Interviewer: The target is a DUF192 domain-containing protein from Clostridia.

Target sequence: MILNLDNNQLLCRHTIQANTFWKRLCGLLPYKSLPPGQGMLIAPCKSVHTFFMRFPIDVIYLDRELRVLALYENVPRGKTLPYHKKAYSVLELPAGTIKATGTQAGHRLQAGAG

Starting minibinder: DEEYKFTEEELFFLLKFGFSQKFEEFDDLDEEIKNNPEISELYKEFKEAYSYFEYLYDNGIFSPEDFEELKEMLEEIDDAFEELIYLLENQ

Predicted structure:
């Protein structure tokens, strides 16, 4: 699960871990949809793309301490997002989650066991 | 839970993106780390893997076995890279 510590909003209840080279590269490409409450944490990761994806997503870039560096809402398919040198991980969420939780740059997230 | 079948186009794009990202990670390393002999050797191995990928891509010689071989090479290189960086950053 991923929690926003600055406002106590739950970003996702169940987090898919993409922690091998191939899983990080594939991202959400194998998925038909991402249900509410489910996200993917891609680590280590400094950039992502949405080419060939079947649904839009929200994307959050995080440093090693899970502080929000950048946010991209409702990213459609066919985009390459910027490389962030300071990023350690990227959180991919159902589109609309950033807005619904009020998550902003500078907020600190917490990852918990599942 | 069902395994998604990647098209050849998807596989080439994913591999090209993966190579591009890793090149950028190598380029971002501090100069001292770049000059570390183990890092230098790993970069050389990575460039050889990229040359093999380009050869297959340019010549249209791409089989499921070639894909699996490239995937395995990249996973091994990535694992070694992450381990070396962790050790060097925590000395």
């Amino acid at each position: 699960m991923i929690l926003n510590l600055d406002n106590n909003q739950l970003l996702c209840r169940h987090t898919i871990q993409a922690n091998t080279f191939w899983k990080r590269l594939c991202g959400l490409l194998p998925y038909k949809s991402l249900p509410p409450g489910q996200g993917m944490l891609i680590a280590p990761c400094k950039s992502v793309h949405t080419f060939f994806m079947r649904f839009p997503i929200d994307v959050i870039y995080l440093d090693r301490e899970l502080r929000v560096l950048a946010l991209y809402e409702n990213v459609p398919r066919g985009k390459t997002l910027p490389y962030h040198k300071k990023a350690y991980s990227v959180l991919e969420l159902p589109a609309g989650t950033i807005k619904a939780t009020g998550t902003q740059a500078g907020h600190r997230l917490q990852a918990g066991a599942g | 839970d069902e395994e998604y079948k990647f098209t050849e186009e998807e596989l080439f794009f994913l591999l090209k993106f993966g190579f591009s990202q890793k090149f950028e990670e190598f380029d971002d390393l501090d100069e001292e780390i770049k000059n570390n002999p183990e890092i230098s050797e790993l970069y050389k191995e990575f460039k050889e893997a990229y040359s093999y990928f380009e050869y297959l891509y340019d010549n249209g010689i791409f089989s499921p076995e070639d894909f699996e071989e490239l995937k395995e090479m990249l996973e091994e290189i990535d694992d070694a890279f992450e381990e070396l960086i962790y050790l060097l950053e925590n000395q």

Designer: All structures here are computer models, and the effects on binding are predicted from them rather than measured.

Interviewer: Is the combined effect of the binder mutations E9S, F17D and D28A on affinity positive, negative, or null?

Designer: Negative, by prediction, so the starting design remains the template, our best so far. In its first helix, Glu9 meets target Phe52, Phe17 lies against target Leu25, Val48 and His49, and Asp28 hydrogen-bonds to target Tyr83. The mutant cannot be placed reliably, but a charged aspartate seems ill suited to that largely nonpolar site at binder position 17.

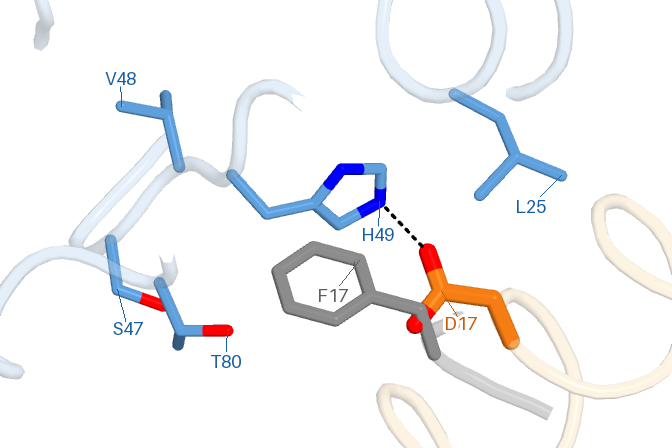
F17D is shown near target Leu25, Val48 and His49, with the old side chain gray, the new one orange and target residues blue. Each close-up shows one of several predicted models, with close polar atoms joined by dashes; only those that persist from model to model count as bonds in the text.

Interviewer: Which better describes the F6M, E10D, E25K, F67E mutant: a stronger binder than the template, or a weaker one?

Designer: A much weaker one is predicted, with no dependable bound structure. Binder Phe6, in a loop, normally covers target Trp22, Cys26 and Leu29, while Phe67 reaches the same tryptophan from the binder's fourth helix. Losing both rings may leave this hydrophobic patch poorly covered.

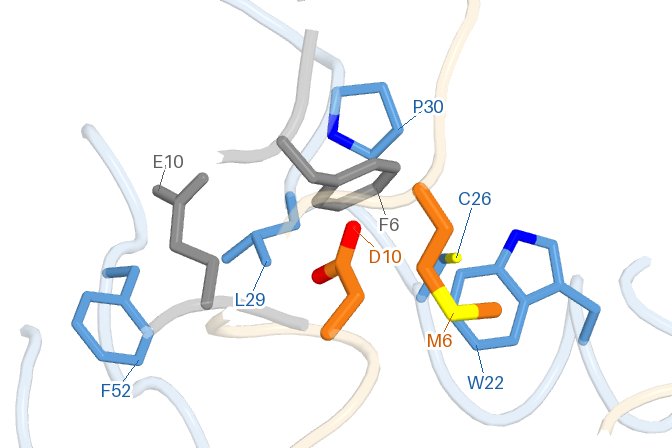
F6M and E10D are overlaid on the template's pose, near target Trp22, Cys26, Leu29 and Phe52.

Interviewer: If E9H, L14P, F17M and E75M were the only differences from the template, would binding remain the same?

Designer: No, it is predicted to fall sharply. Binder Leu14 nestles among target Trp22, Leu25, Cys26 and Leu29. Proline lacks the backbone hydrogen that a helix uses for bonding, so it could distort the first helix as well as remove that packing. The mutant's own contacts are uncertain.

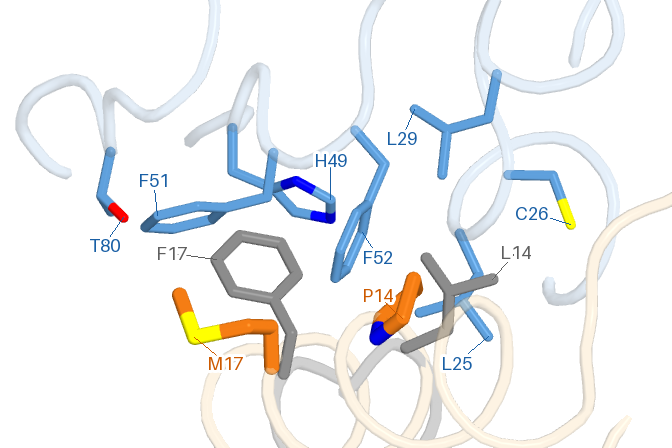
L14P and F17M are shown with target Leu25, Cys26, Leu29 and His49.

Interviewer: Might you tell me if E9Q, E10D and F67Y make this a weaker binder?

Designer: Yes, far weaker in the prediction. Binder Glu9 and Glu10 originally rest against target Phe52, and binder Phe67 against target Trp22. Shortening a side chain or adding a hydroxyl can upset a close fit, but without a trustworthy model of the mutant complex, the size of the loss is unexplained.

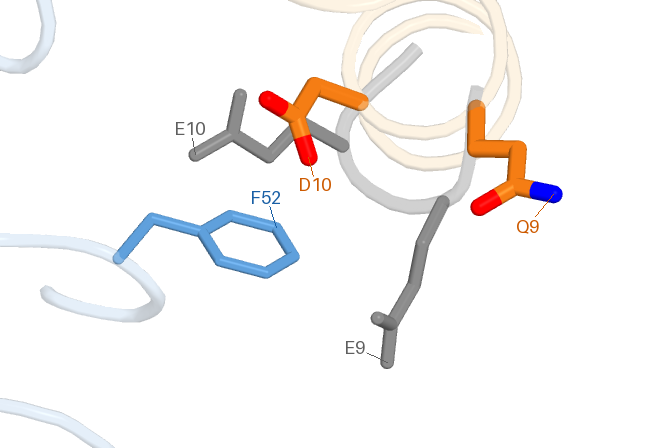
E10D and E9Q are shown beside target Phe52.

Interviewer: Is the E9I, F13L, F17Q, L74R mutant worse at binding than the template?

Designer: Yes, it is computed to be much worse, and its placement is unresolved. Binder Phe13 ordinarily contacts target His49, Phe51 and Phe52, and binder Leu74 meets target Phe21. Removing the rings at binder positions 13 and 17 while putting a charge at 74 probably sacrifices nonpolar packing on both helices.

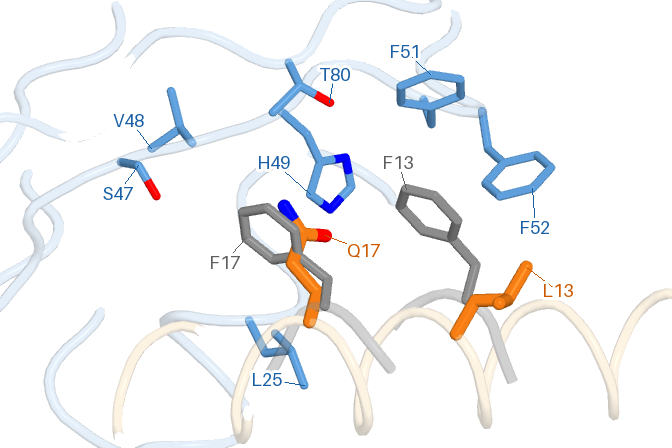
F17Q and F13L are overlaid on the template's pose, near target Val48, His49, Phe51 and Phe52.

Interviewer: With Y4F, E10N, L11E and K71P, is the binder expected to keep, gain or lose binding?

Designer: It is expected to lose a great deal. Binder Leu11 and Lys71 both touch target Trp22. Glutamate would bring a negative charge to that ring, and proline could kink the fourth helix. Both are inferences, since no convincing bound arrangement emerges.

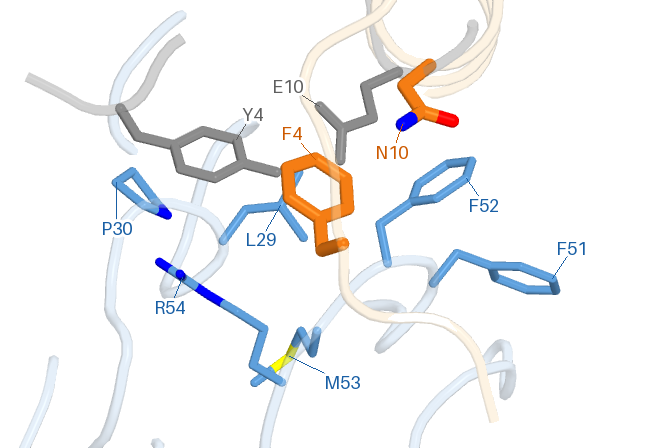
Y4F and E10N are overlaid on the template's pose, near target Pro30 and Phe52.

Interviewer: Do E10Q, G18A and E82H have a positive, negative, or null effect on affinity?

Designer: A positive predicted effect, and this mutant becomes the template. Binder Gly18 only grazes target Phe21 and Leu25, whereas alanine's methyl group settles against both. Alanine also favors a helix more than glycine does. Binder Gln10 and His82 keep the contacts with target Phe52 and Pro44, respectively, and binder Phe17 gains one with target Ser47. Filling a small gap is a plausible explanation, though the alanine is not tested alone.

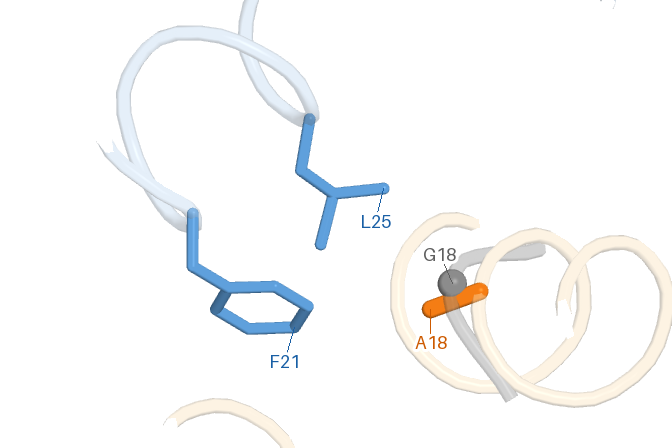
G18A is shown with target Phe21 and Leu25.

Interviewer: Is the D1Q, E9S, Y86M, E89M mutant a stronger binder than this template, or a weaker one?

Designer: A weaker one, as modelled. Binder Gln1 meets target Tyr31 just as aspartate does, and the new methionines have little or no contact with the target. However, binder Ser9 loses steady contact with target Phe52, and binder Phe17 loses target Ser47, which may account for the decline.

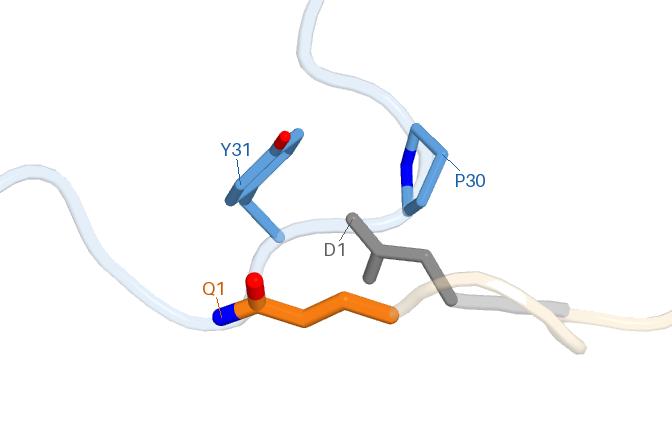
D1Q is shown beside target Pro30 and Tyr31.

Interviewer: If the template carried F6V, E9I, L11V and E75F, would binding stay the same?

Designer: No, predicted binding drops steeply, and the mutant has no clear position on the target. Valine may be too short to replace binder Phe6 across target Trp22, Cys26 and Leu29. Swapping binder Glu75 for a ring beside target Phe21 does not rescue the combination.

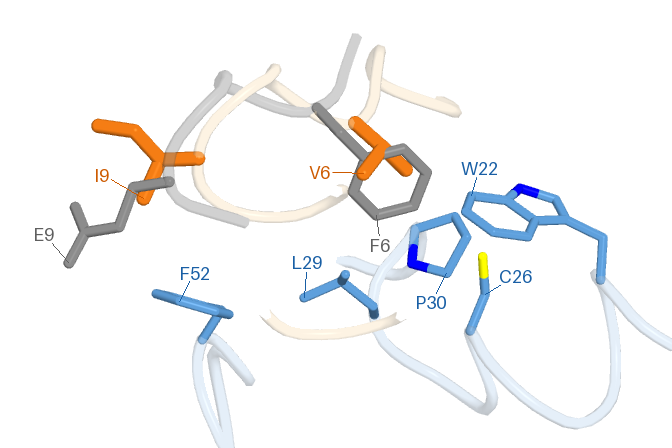
F6V and E9I are shown with target Trp22, Cys26, Leu29 and Phe52.

Interviewer: I wonder whether L11F, A18M, E24Q and D28E make it a weaker binder.

Designer: Yes, much weaker by prediction, although most contacts survive. Binder Phe11 engages target Trp22 more than leucine does, and binder Met18 still meets target Phe21 and Leu25. Binder residue 28 trades its hydrogen bond to target Tyr83 for a backbone-mediated one with target Lys85, and binder Glu9 loses target Phe52. Perhaps the larger side chains crowd the interface, but the contacts do not settle it.

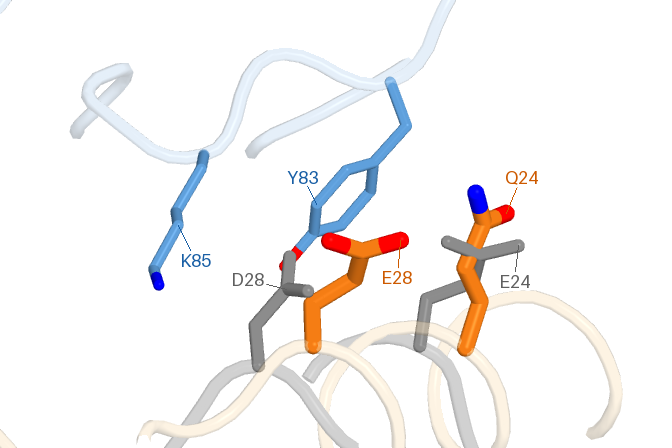
D28E and E24Q are shown with target Tyr83 and Lys85.

Interviewer: Does the Y4W, L14I, E25K mutant bind worse than the template?

Designer: Yes, far worse in the calculation, with no reliable geometry to inspect. In the template, Tyr4 touches target Pro30, Leu14 lies against target Leu25 and Leu29, and Glu25 contacts target Tyr83. Isoleucine branches closer to the backbone and may fit poorly, but the larger ring or the charge reversal could equally be responsible.

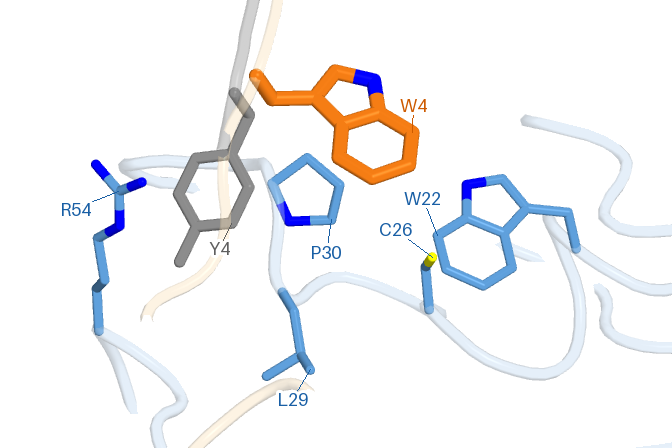
Y4W is shown near target Trp22, Leu29, Pro30 and Arg54.

Interviewer: Should I expect the D1V, L14R, E24Y, F67A mutant to keep, gain or lose binding?

Designer: Expect a large loss. Its contacts cannot be assigned with confidence, but replacing binder Leu14 with arginine would put a charge against target Leu25 and Leu29. Trimming binder Phe67 to alanine probably also deprives target Trp22 of a partner.

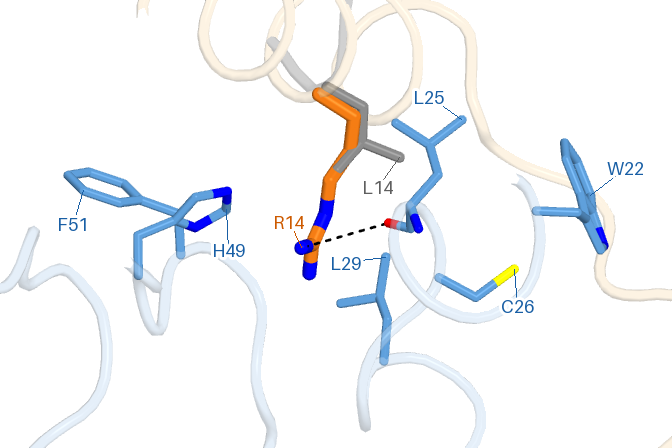
L14R is shown among target Trp22, Leu25, Cys26 and Leu29.

Interviewer: Is the effect of E24I, L74M, E76K and Y86E positive, negative, or null?

Designer: Positive for predicted affinity, so all are carried into the template. Binder Tyr86 has no lasting target contact, whereas Glu86 forms a salt bridge with target Arg64. Binder Ile24 keeps the contact with target Tyr83 and offers it a more hydrophobic surface, while flexible binder Met74 stays against target Phe21. Any of these could contribute. Binder position 76 has no regular partner on the target before or after.

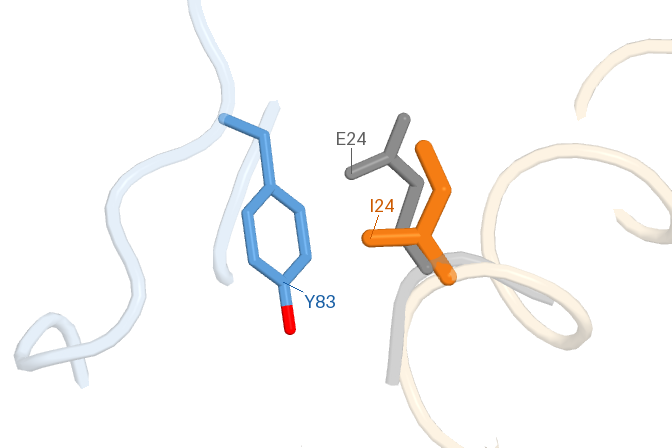
E24I is shown beside target Tyr83.

Interviewer: Which describes the E9K, K22L, S40K, F81Y mutant: stronger than the template, or weaker?

Designer: Stronger, the prediction says, and it takes over as the template. Binder Lys9 only brushes target Phe52, where glutamate makes fuller contact, and the other mutated residues make no consistent target contact. Binder Glu25 newly reaches target Lys46. An indirect adjustment is possible, but the contacts offer little explanation.

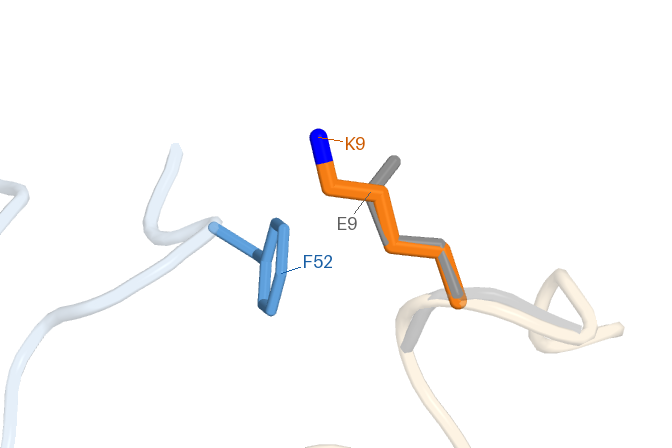
E9K is shown beside target Phe52.

Interviewer: If K9Y, F13V, M74F and D78W were the only differences, would binding be unchanged?

Designer: No, it is predicted to decrease greatly. Binder Val13 keeps target Phe51 and Phe52 but loses His49. Binder Trp78 touches target Phe21, Arg24 and Pro44, yet cannot make aspartate's salt bridge to that arginine. Binder Tyr9 and Phe74 lie against target Phe52 and Phe21, respectively, so the added aromatic surface apparently fails to compensate.

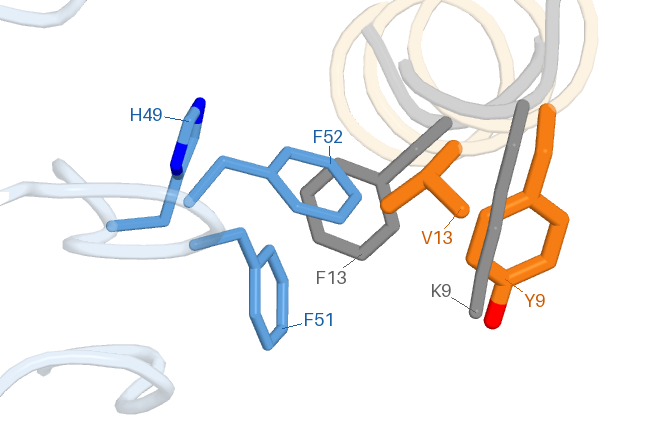
F13V and K9Y are shown with target His49, Phe51 and Phe52.

Interviewer: Could you tell me if I24K, D28W, D78W and E86D weaken the binder?

Designer: Yes, greatly, as predicted. The salt bridges from binder Asp28, Asp78 and Glu86 to target Lys85, Arg24 and Arg64, respectively, all disappear. The tryptophans keep contact but carry no charge, and binder Asp86 seems too short to reach properly. New hydrogen bonds, from binder Gln21 to the backbone of target Ser47 and from binder Glu25 to target Tyr83, appear insufficient to offset this.

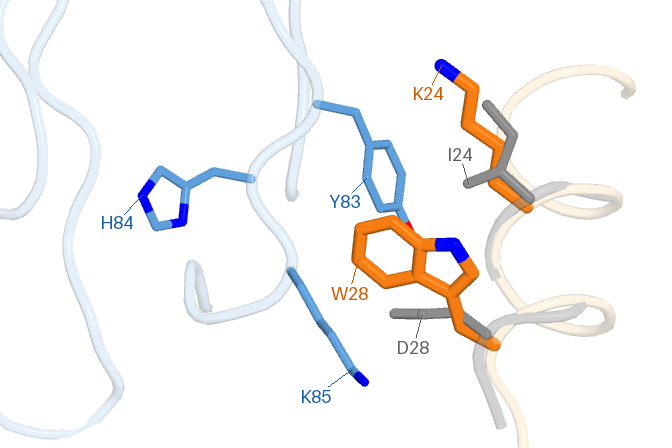
D28W and I24K are shown with target Tyr83, His84 and Lys85.

Interviewer: Is the F13I, E72S, L87E mutant worse at binding than the template?

Designer: Yes, it is modelled as worse. Binder Ile13 retains target Phe52 but gives up His49 and Phe51, while binder positions 72 and 87 have no stable target contact in either version. Isoleucine is hydrophobic, but it probably cannot span the surface that a flat phenyl ring covers.

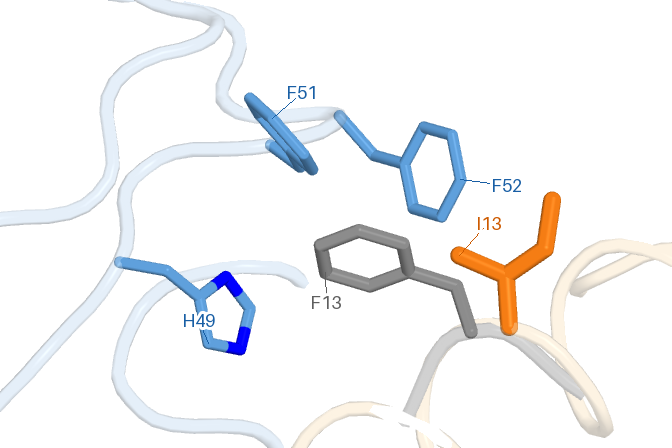
F13I is shown with target His49, Phe51 and Phe52.

Interviewer: Is F13I together with L42I, M73R and Y81F expected to keep, gain or lose binding?

Designer: It is expected to lose heavily. Again binder Ile13 holds only target Phe52, and its companion mutations make no persistent target contact. The repeated loss points toward the missing ring, although the contacts do not explain why this drop is larger.

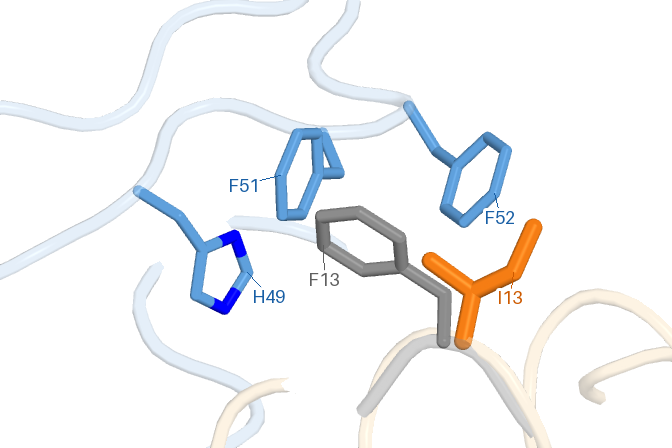
F13I is shown in this mutant beside target His49, Phe51 and Phe52.

Interviewer: Which design is best overall?

Designer: The current template, whose predicted binding is far better than the starting design's and whose interface is confidently modelled. It carries E9K, E10Q, G18A, K22L, E24I, S40K, L74M, E76K, F81Y, E82H and Y86E.

Final sequence: DEEYKFTEKQLFFLLKFAFSQLFIEFDDLDEEIKNNPEIKELYKEFKEAYSYFEYLYDNGIFSPEDFEELKEMMEKIDDAYHELIELLENQ

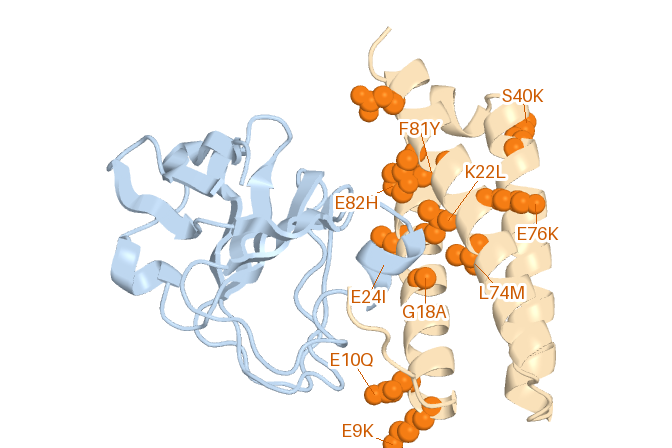
The final complex shows the target in pale blue and the binder in pale orange, with side chains that differ from the start as orange spheres.

Interviewer: What does this target want from a binder?

Designer: The predictions favor a closely fitted hydrophobic center, though grouped mutations make each position's preference an inference. On the binder's first helix, that means Phe13 across target His49, Phe51 and Phe52, Leu14 against target Leu25 and Leu29, Phe17 by target Val48 and His49, and a small Ala18 against target Phe21 and Leu25. Binder Phe6 and Phe67 supply rings for target Trp22, while binder Ile24 and Met74 give nonpolar partners to target Tyr83 and Phe21.

Around that center, they favor acidic side chains with suitable reach: binder Asp28 for target Lys85, binder Asp78 for target Arg24, and binder Glu86 for target Arg64. They disfavor prolines in the contacting helices, charges in the hydrophobic center, smaller replacements for its phenylalanines, and bulky side chains that add contact at the expense of a salt bridge.